User: The target is an oxidoreductase from Hyphomicrobiales.

Target sequence: MHWQSAIITRIEKLSPRVKSFFFRLPEPISFRPGQHLVLRLTALDGYRAQRSYSIASAPGPGKAEELELTIERFDDGEVSPFMHDAAQVDDEIELGGPIGGHFNWSPEDGGPVLFIGGGSGVVPFMSMLRHRAAIGSRVPVALVSQRDCVRICCSSTNYRNWLPSTMALA

Starting minibinder: ERERILNAFSKDGNSKLDRINLDDDIDDVKELVKELFYEFLIEILRENGEDFDDDEEIERLKARSTVEVVRVGGSIKARFTIQ

Backbone model:
Amino acid sequence: MHWQSAIITRIEKLSPRVKSFFFRLPEPISFRPGQHLVLRLTALDGYRAQRSYSIASAPGPGKAEELELTIERFDDGEVSPFMHDAAQVDDEIELGGPIGGHFNWSPEDGGPVLFIGGGSGVVPFMSMLRHRAAIGSRVPVALVSQRDCVRICCSSTNYRNWLPSTMALA
Amino acid sequence: ERERILNAFSKDGNSKLDRINLDDDIDDVKELVKELFYEFLIEILRENGEDFDDDEEIERLKARSTVEVVRVGGSIKARFTIQ
Repeated sequence: MHWQSAIITRIEKLSPRVKSFFFRLPEPISFRPGQHLVLRLTALDGYRAQRSYSIASAPGPGKAEELELTIERFDDGEVSPFMHDAAQVDDEIELGGPIGGHFNWSPEDGGPVLFIGGGSGVVPFMSMLRHRAAIGSRVPVALVSQRDCVRICCSSTNYRNWLPSTMALA
Repeated sequence: ERERILNAFSKDGNSKLDRINLDDDIDDVKELVKELFYEFLIEILRENGEDFDDDEEIERLKARSTVEVVRVGGSIKARFTIQ
């Protein structure tokens, strides 16, 4: 797995427990919607903690120079509390990947599709739906969130207005 | 708009949406998701001018199609395939 030090360029609070972190990548990557990165933190004494996070941004037409990770905070975690409570814009964070090939989808794979997620489980669908919108696809998609009302997305051009209401919809 | 979305998926107030638990056994979840998916598909077809009034048409659709369900962590994806 290839590691690089990415730079946080922006942090957005989406809900009390959910933030999006935007990273500039020194080495642009190609990825497919549904893939994730491993985020690794190294303490001064060399202790390492790492956690996988789904990529929330669309892959775009070429290699991505920037991407978004949407991270839910868990009180008993190691990585998510640091990212929520201590990480700042301009911090360098080690990111590895992309990884994952079992939960990919893009409009070329066809549809209709139904996405169901709870908590951070909706993040891979954010990437998929943003990509679908960016390429103008009319493949029917519905997204169901355990925390919020159901939205039906058929041939719509932009789903961003309904994504921010909860972590599930960021 | 919020009420319209709820009506499209909530046929009885305690709909299959409310009963899907992402932590449940995958086989039980798959059956509920498949039922929900066909309701979603029929609603799409009706919104696009198709008219599925007839139980025979619905059963023919089901007979020539499959719903592939995949769960990874807290995410479920269901994909429709037709012959």

All structures and binding changes here are computed predictions, unconfirmed by measurement. In the first trial, what do the binder swaps Phe37 to Met and Ala78 to Ser do?

Reply: Computed binding goes up, making this the running best. Helical Met37 keeps the ring's contacts with target Pro112, Val113 and Leu114. Ser78 retains the strand pairing with target Leu114 and adds a side-chain hydrogen bond to its backbone. The pose also shifts, and neither swap can be credited alone.

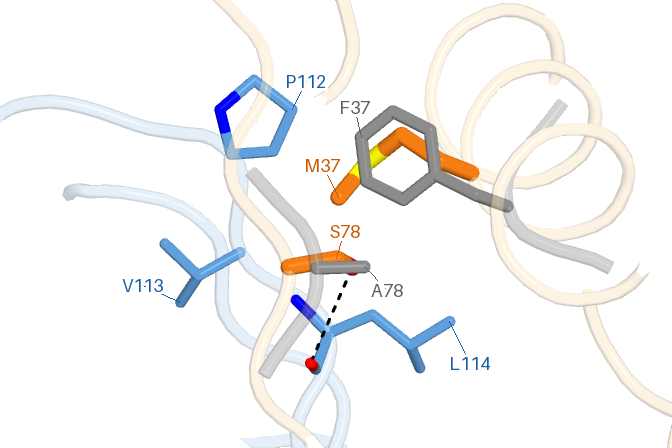
Phe37 to Met and Ala78 to Ser, old side chains gray and new ones orange, with target Pro112, Val113 and Leu114 in blue. These views use one predicted model apiece and draw its polar contacts as dashes; a bond that most other predictions lack is treated as absent in the text.

User: What about Asn14 to Leu, Leu45 to Tyr and Lys77 to Met?

Reply: They are predicted to be beneficial and are carried forward. Tyr45 keeps target Tyr159, reaches Leu163, Ser165 and Thr166, and hydrogen-bonds to the Pro164 backbone. Met77 retains target Phe103, Trp105, Phe115 and Met128 and adds Phe125; an uncharged chain plausibly suits this aromatic patch. Position 14 makes no lasting contact either way.

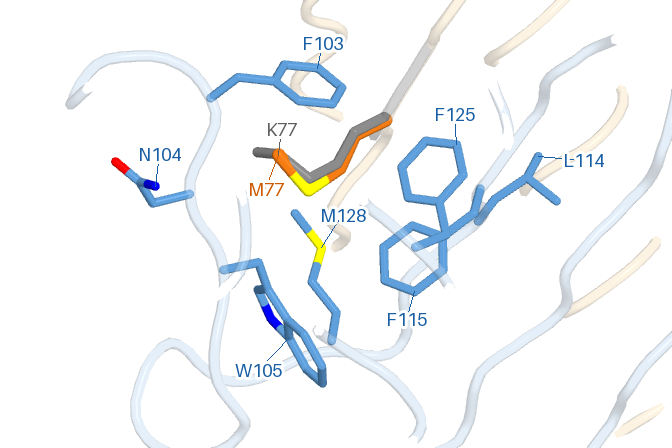
Lys77 to Met among target Phe103, Trp105, Phe115 and Phe125.

User: Leu14 to Glu, Glu50 to Tyr and Arg79 to Tyr?

Reply: This is expected to be a far weaker binder than the running best. Loop residue Glu50 has a salt bridge to target Arg160 and hydrogen bonds to Tyr159 and Thr166, whereas tyrosine only grazes Leu169. Tyr79 gains target Trp105 but loses arginine's bond to the Asp109 backbone. Glu14 stays unengaged.

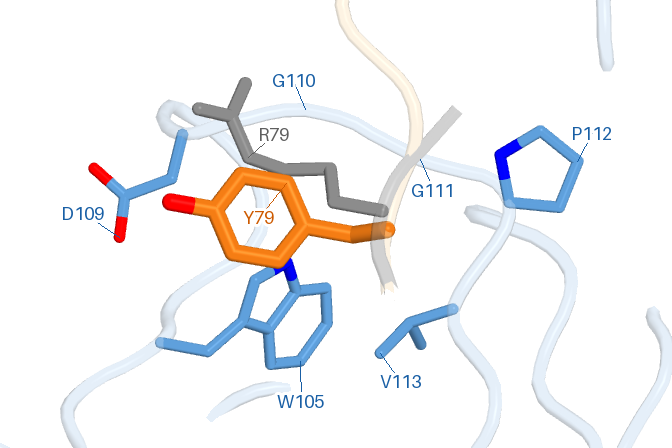
Arg79 to Tyr beside target Trp105, Asp109 and Val113.

User: And Glu50 to Gln with Arg79 to Pro?

Reply: Computed binding drops sharply. Gln50 keeps none of glutamate's contacts, Pro79 merely brushes target Pro112 and Val113, and the pose moves. Proline lacks a backbone NH and may distort the strand that pairs with the target.

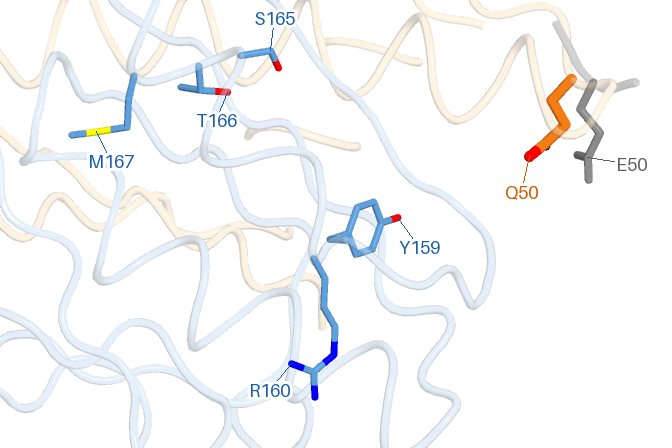
Glu50 to Gln near target Tyr159, Arg160 and Thr166.

User: How do Arg2 to Pro and Leu61 to Val fare?

Reply: They are predicted to be damaging. Pro2 loses a marginal contact with target Ile152. Val61 still meets target Leu169, but binder Phe52 no longer does. Valine, shorter and less suited to helices, may unsettle that cluster.

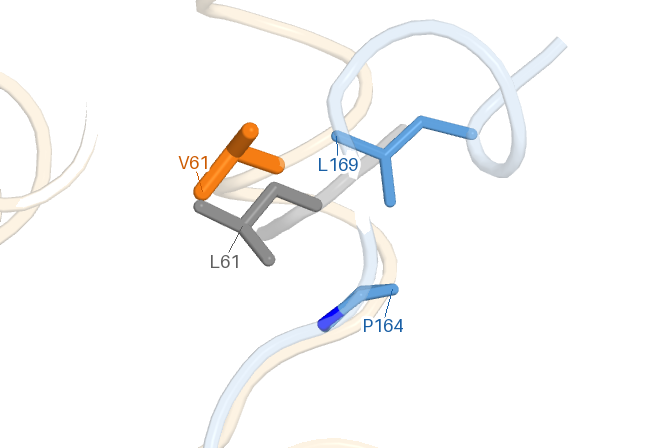
Leu61 to Val with target Pro164 and Leu169.

User: Asn48 to Glu and Phe52 to Gln?

Reply: By the model, this design is much less likely to bind. Asn48 lies against target Tyr159 and bonds to the Ser156 backbone, while binder Phe52 covers target Thr166 and Leu169. Neither replacement holds a contact, and binder Ile44 and Tyr45 also leave target Tyr159, suggesting this whole region loosens.

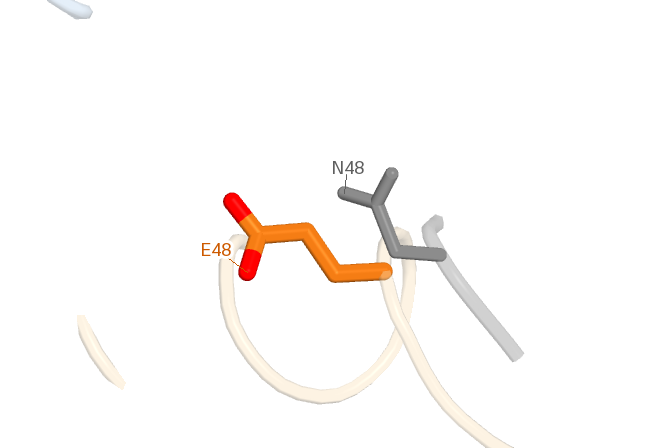
Asn48 to Glu, with the old binder overlaid on the new pose and no target residue near enough to draw.

User: What happens with Phe9 to Leu, Glu50 to His and Glu57 to Ile?

Reply: The set is predicted to be strongly deleterious. The smaller Leu9 loses target Val144, His50 forfeits glutamate's polar network, and Ile57 drops a faint contact with target Leu169. Their shares of the damage cannot be separated.

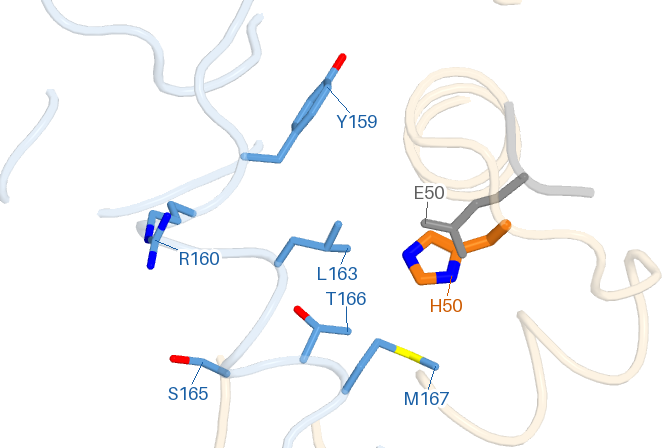
Glu50 to His near target Tyr159, Arg160 and Thr166.

User: Phe40 to Met and Asn48 to Leu?

Reply: Computed binding goes down. Helical Phe40 rests against target Pro140, Val141 and Ala142, whereas methionine only skims Pro112, Val113 and Ala142, perhaps because this surface prefers a broad ring. Leu48 touches target Tyr159 and Arg160 but cannot make asparagine's hydrogen bond.

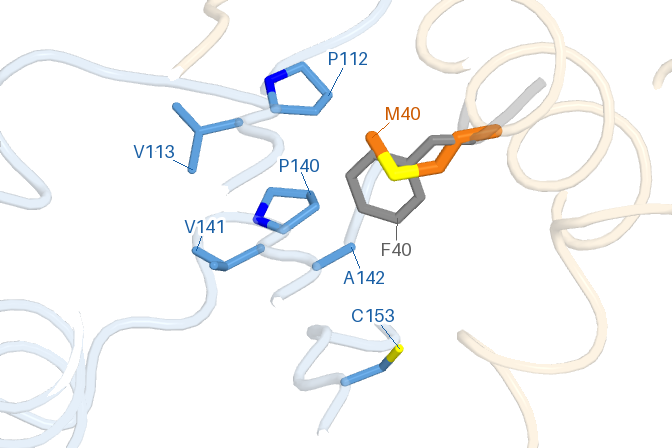
Phe40 to Met beside target Pro140, Val141 and Ala142.

User: What about Glu47 to Gly with Glu50 to Leu?

Reply: The pair is predicted to be neutral, so the running best stands. Gly47 lightly meets target Tyr159 and Arg160, where Glu47 has no stable contact. Leu50 trades the polar network for glancing contacts with target Leu163 and Leu169. That network therefore appears dispensable in this combination, though the contacts do not explain why.

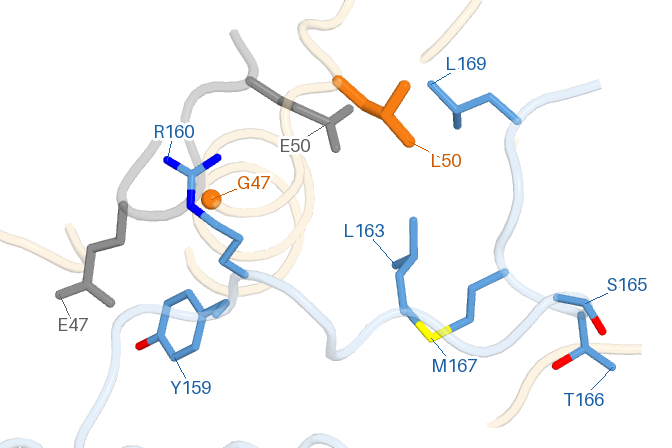
Glu47 to Gly and Glu50 to Leu with target Tyr159, Arg160, Leu163 and Leu169.

User: Gly74 to Tyr and Ser78 to Ala?

Reply: They are predicted to be advantageous, giving a new running best. In the loop before the pairing strand, Gly74 only brushes the target; Tyr74 settles against target Gly118 with a backbone hydrogen bond, possibly anchoring the strand's start. Ala78 restores the original residue and keeps the backbone bond to target Leu114, so that pairing needs no serine.

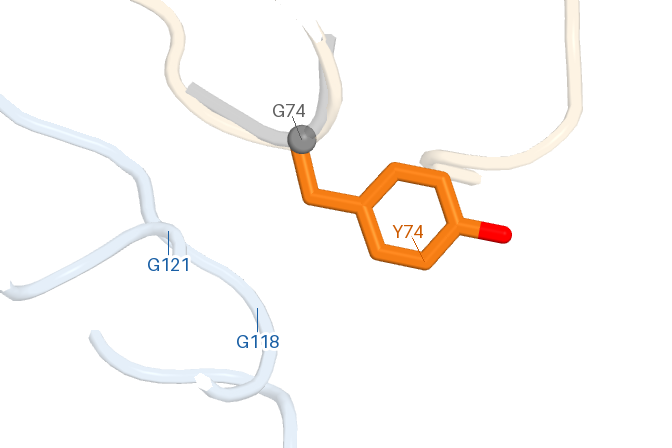
Gly74 to Tyr beside target Gly118 and Gly121.

User: How about Ser10 to Ala and Leu17 to Val?

Reply: These are predicted to be tolerated, without gain, and are not kept. Position 10 stays off the interface. Val17 preserves leucine's contact with target Val144 and backbone bond to Gln146, so a smaller hydrophobic residue seems sufficient.

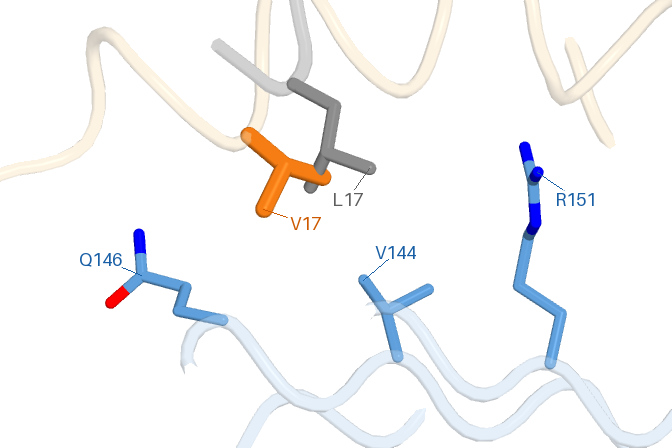
Leu17 to Val with target Val144 and Gln146.

User: Ile5 to Val, Leu17 to Glu and Phe52 to Gly?

Reply: A far weaker binder is expected. Glu17 loses target Val144 and Gln146, Gly52 loses target Thr166 and Leu169, and the binder shifts. Adding charge at one hydrophobic contact and removing the ring from another are plausible causes. Neither residue at position 5 engages the target.

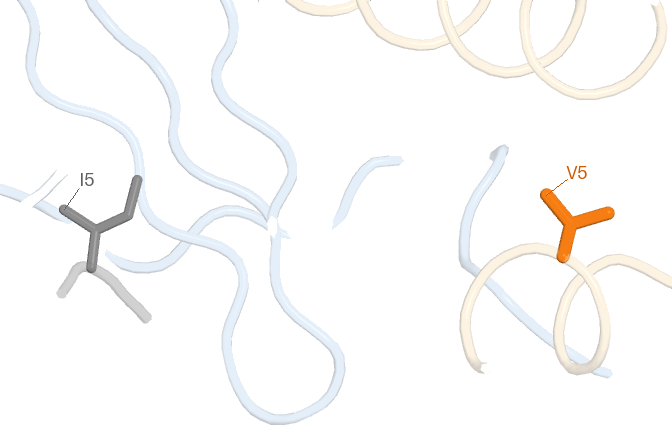
Ile5 to Val, with the old binder overlaid on the new pose and no target residue near enough to draw.

User: What do Glu1 to Trp, Glu3 to Trp and Val72 to Ser do?

Reply: Computed binding is about unchanged, and the running best stays. Position 1, previously free, meets target Met126 and Leu143. Trp3 exchanges a salt bridge to target Arg132 for contacts with Leu143 and Arg151. Ser72 still touches target Phe103. Gains and losses may cancel.

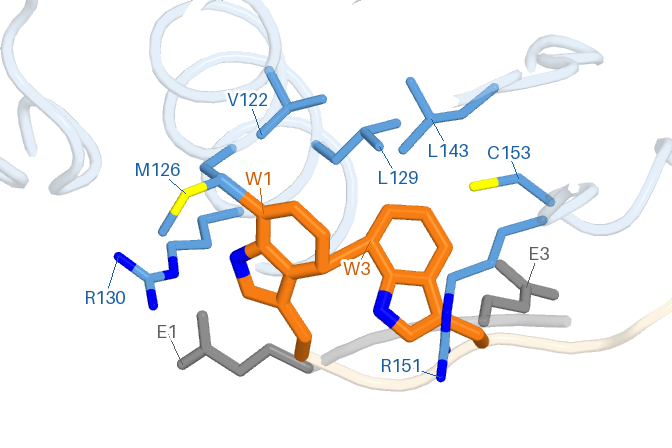
Glu1 to Trp and Glu3 to Trp near target Met126, Leu143 and Arg151.

User: Ala78 to Ser and Ile82 to Pro?

Reply: The pair is predicted to be severely damaging. In the running best, Ala78 pairs with target Leu114 and Ile82 touches target Pro164. The variant cannot be placed reliably, so its contacts are unknown. Since Ser78 appears in earlier running bests, proline disrupting the strand is the likelier cause.

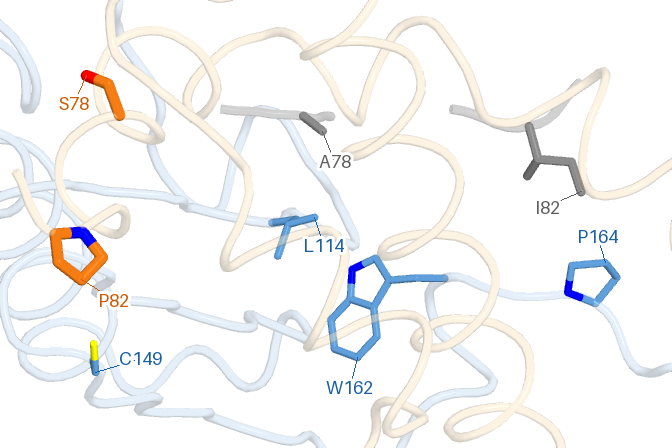
Ala78 to Ser and Ile82 to Pro, overlaid on the earlier design's pose, with target Leu114, Trp162 and Pro164.

User: And Phe9 to Val with Leu61 to Tyr?

Reply: The model makes this design less likely to bind. Val9 gives up target Val144 and only grazes Ile152, Tyr61 leaves target Leu169, and the pose changes. Valine may be too short for its site and tyrosine too bulky for its own.

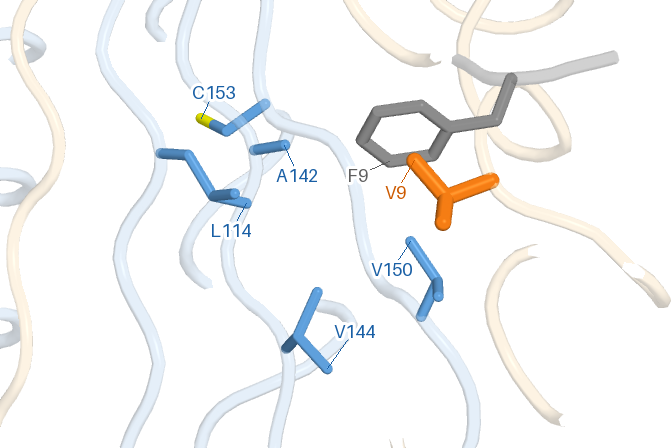
Phe9 to Val near target Leu114, Ala142 and Val144.

User: Ile5 to Tyr and Ile20 to Asn?

Reply: Computed binding falls. In an altered pose, the previously idle position 5 reaches target Thr166 and Met167, but polar Asn20 loses light contacts with target Ile116 and Gln146. Binder Leu17 and Leu41 also leave target Val144 and Leu163, and the new contacts apparently do not compensate.

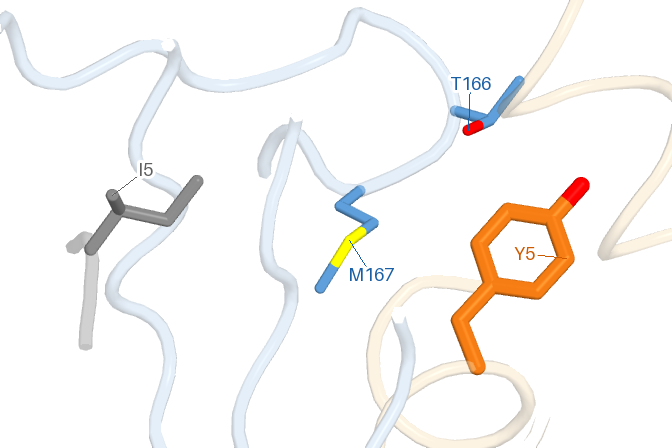
Ile5 to Tyr beside target Thr166 and Met167, with the old binder overlaid on the new pose.

User: Which design is best overall?

Reply: The one carrying Asn14 to Leu, Phe37 to Met, Leu45 to Tyr, Gly74 to Tyr and Lys77 to Met. It is expected to be a much stronger binder than the start, and its interface is modelled confidently.

Final sequence: ERERILNAFSKDGLSKLDRINLDDDIDDVKELVKELMYEFLIEIYRENGEDFDDDEEIERLKARSTVEVVRVGYSIMARFTIQ

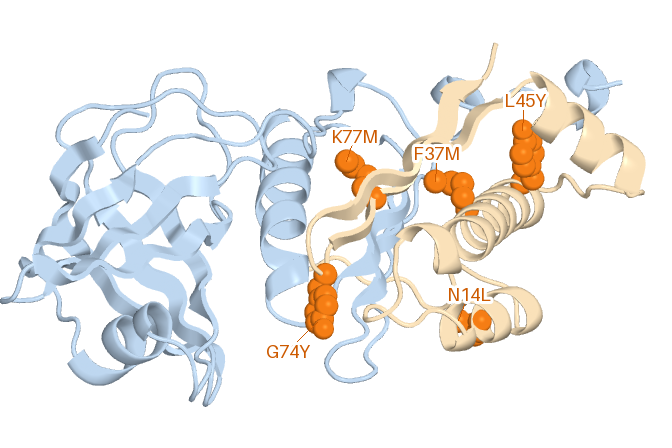
The final complex, target pale blue and binder pale orange, with side chains that differ from the start as orange spheres.

User: What does this target want from a binder?

Reply: The predictions favor a binder strand whose Ile76, Ala78 and Phe80 pair with the backbone of target Ile116, Leu114 and Pro112. Along it, they favor Tyr74 against target Gly118 and hydrophobic Met77 among target Phe103, Trp105 and Phe115.

On the binder's second helix, they favor Met37 at target Val113 and Leu114, aromatic Phe40 over target Pro140 to Ala142, and Ile44, Tyr45 and Asn48 around target Tyr159. Hydrophobic Phe9 and Leu17 cover target Val144, while Phe52 and Leu61 cover target Leu169. Binder Glu50 suits target Arg160, although leucine is tolerated there alongside Gly47.

They disfavor proline in the pairing strand, smaller or polar replacements for the phenylalanines at 9, 40 and 52, charge at 17, and Tyr, Gln or His at 50. Extra aromatics near the binder's N-terminus bring no predicted gain. Because every trial combines swaps, each single-position preference remains an inference.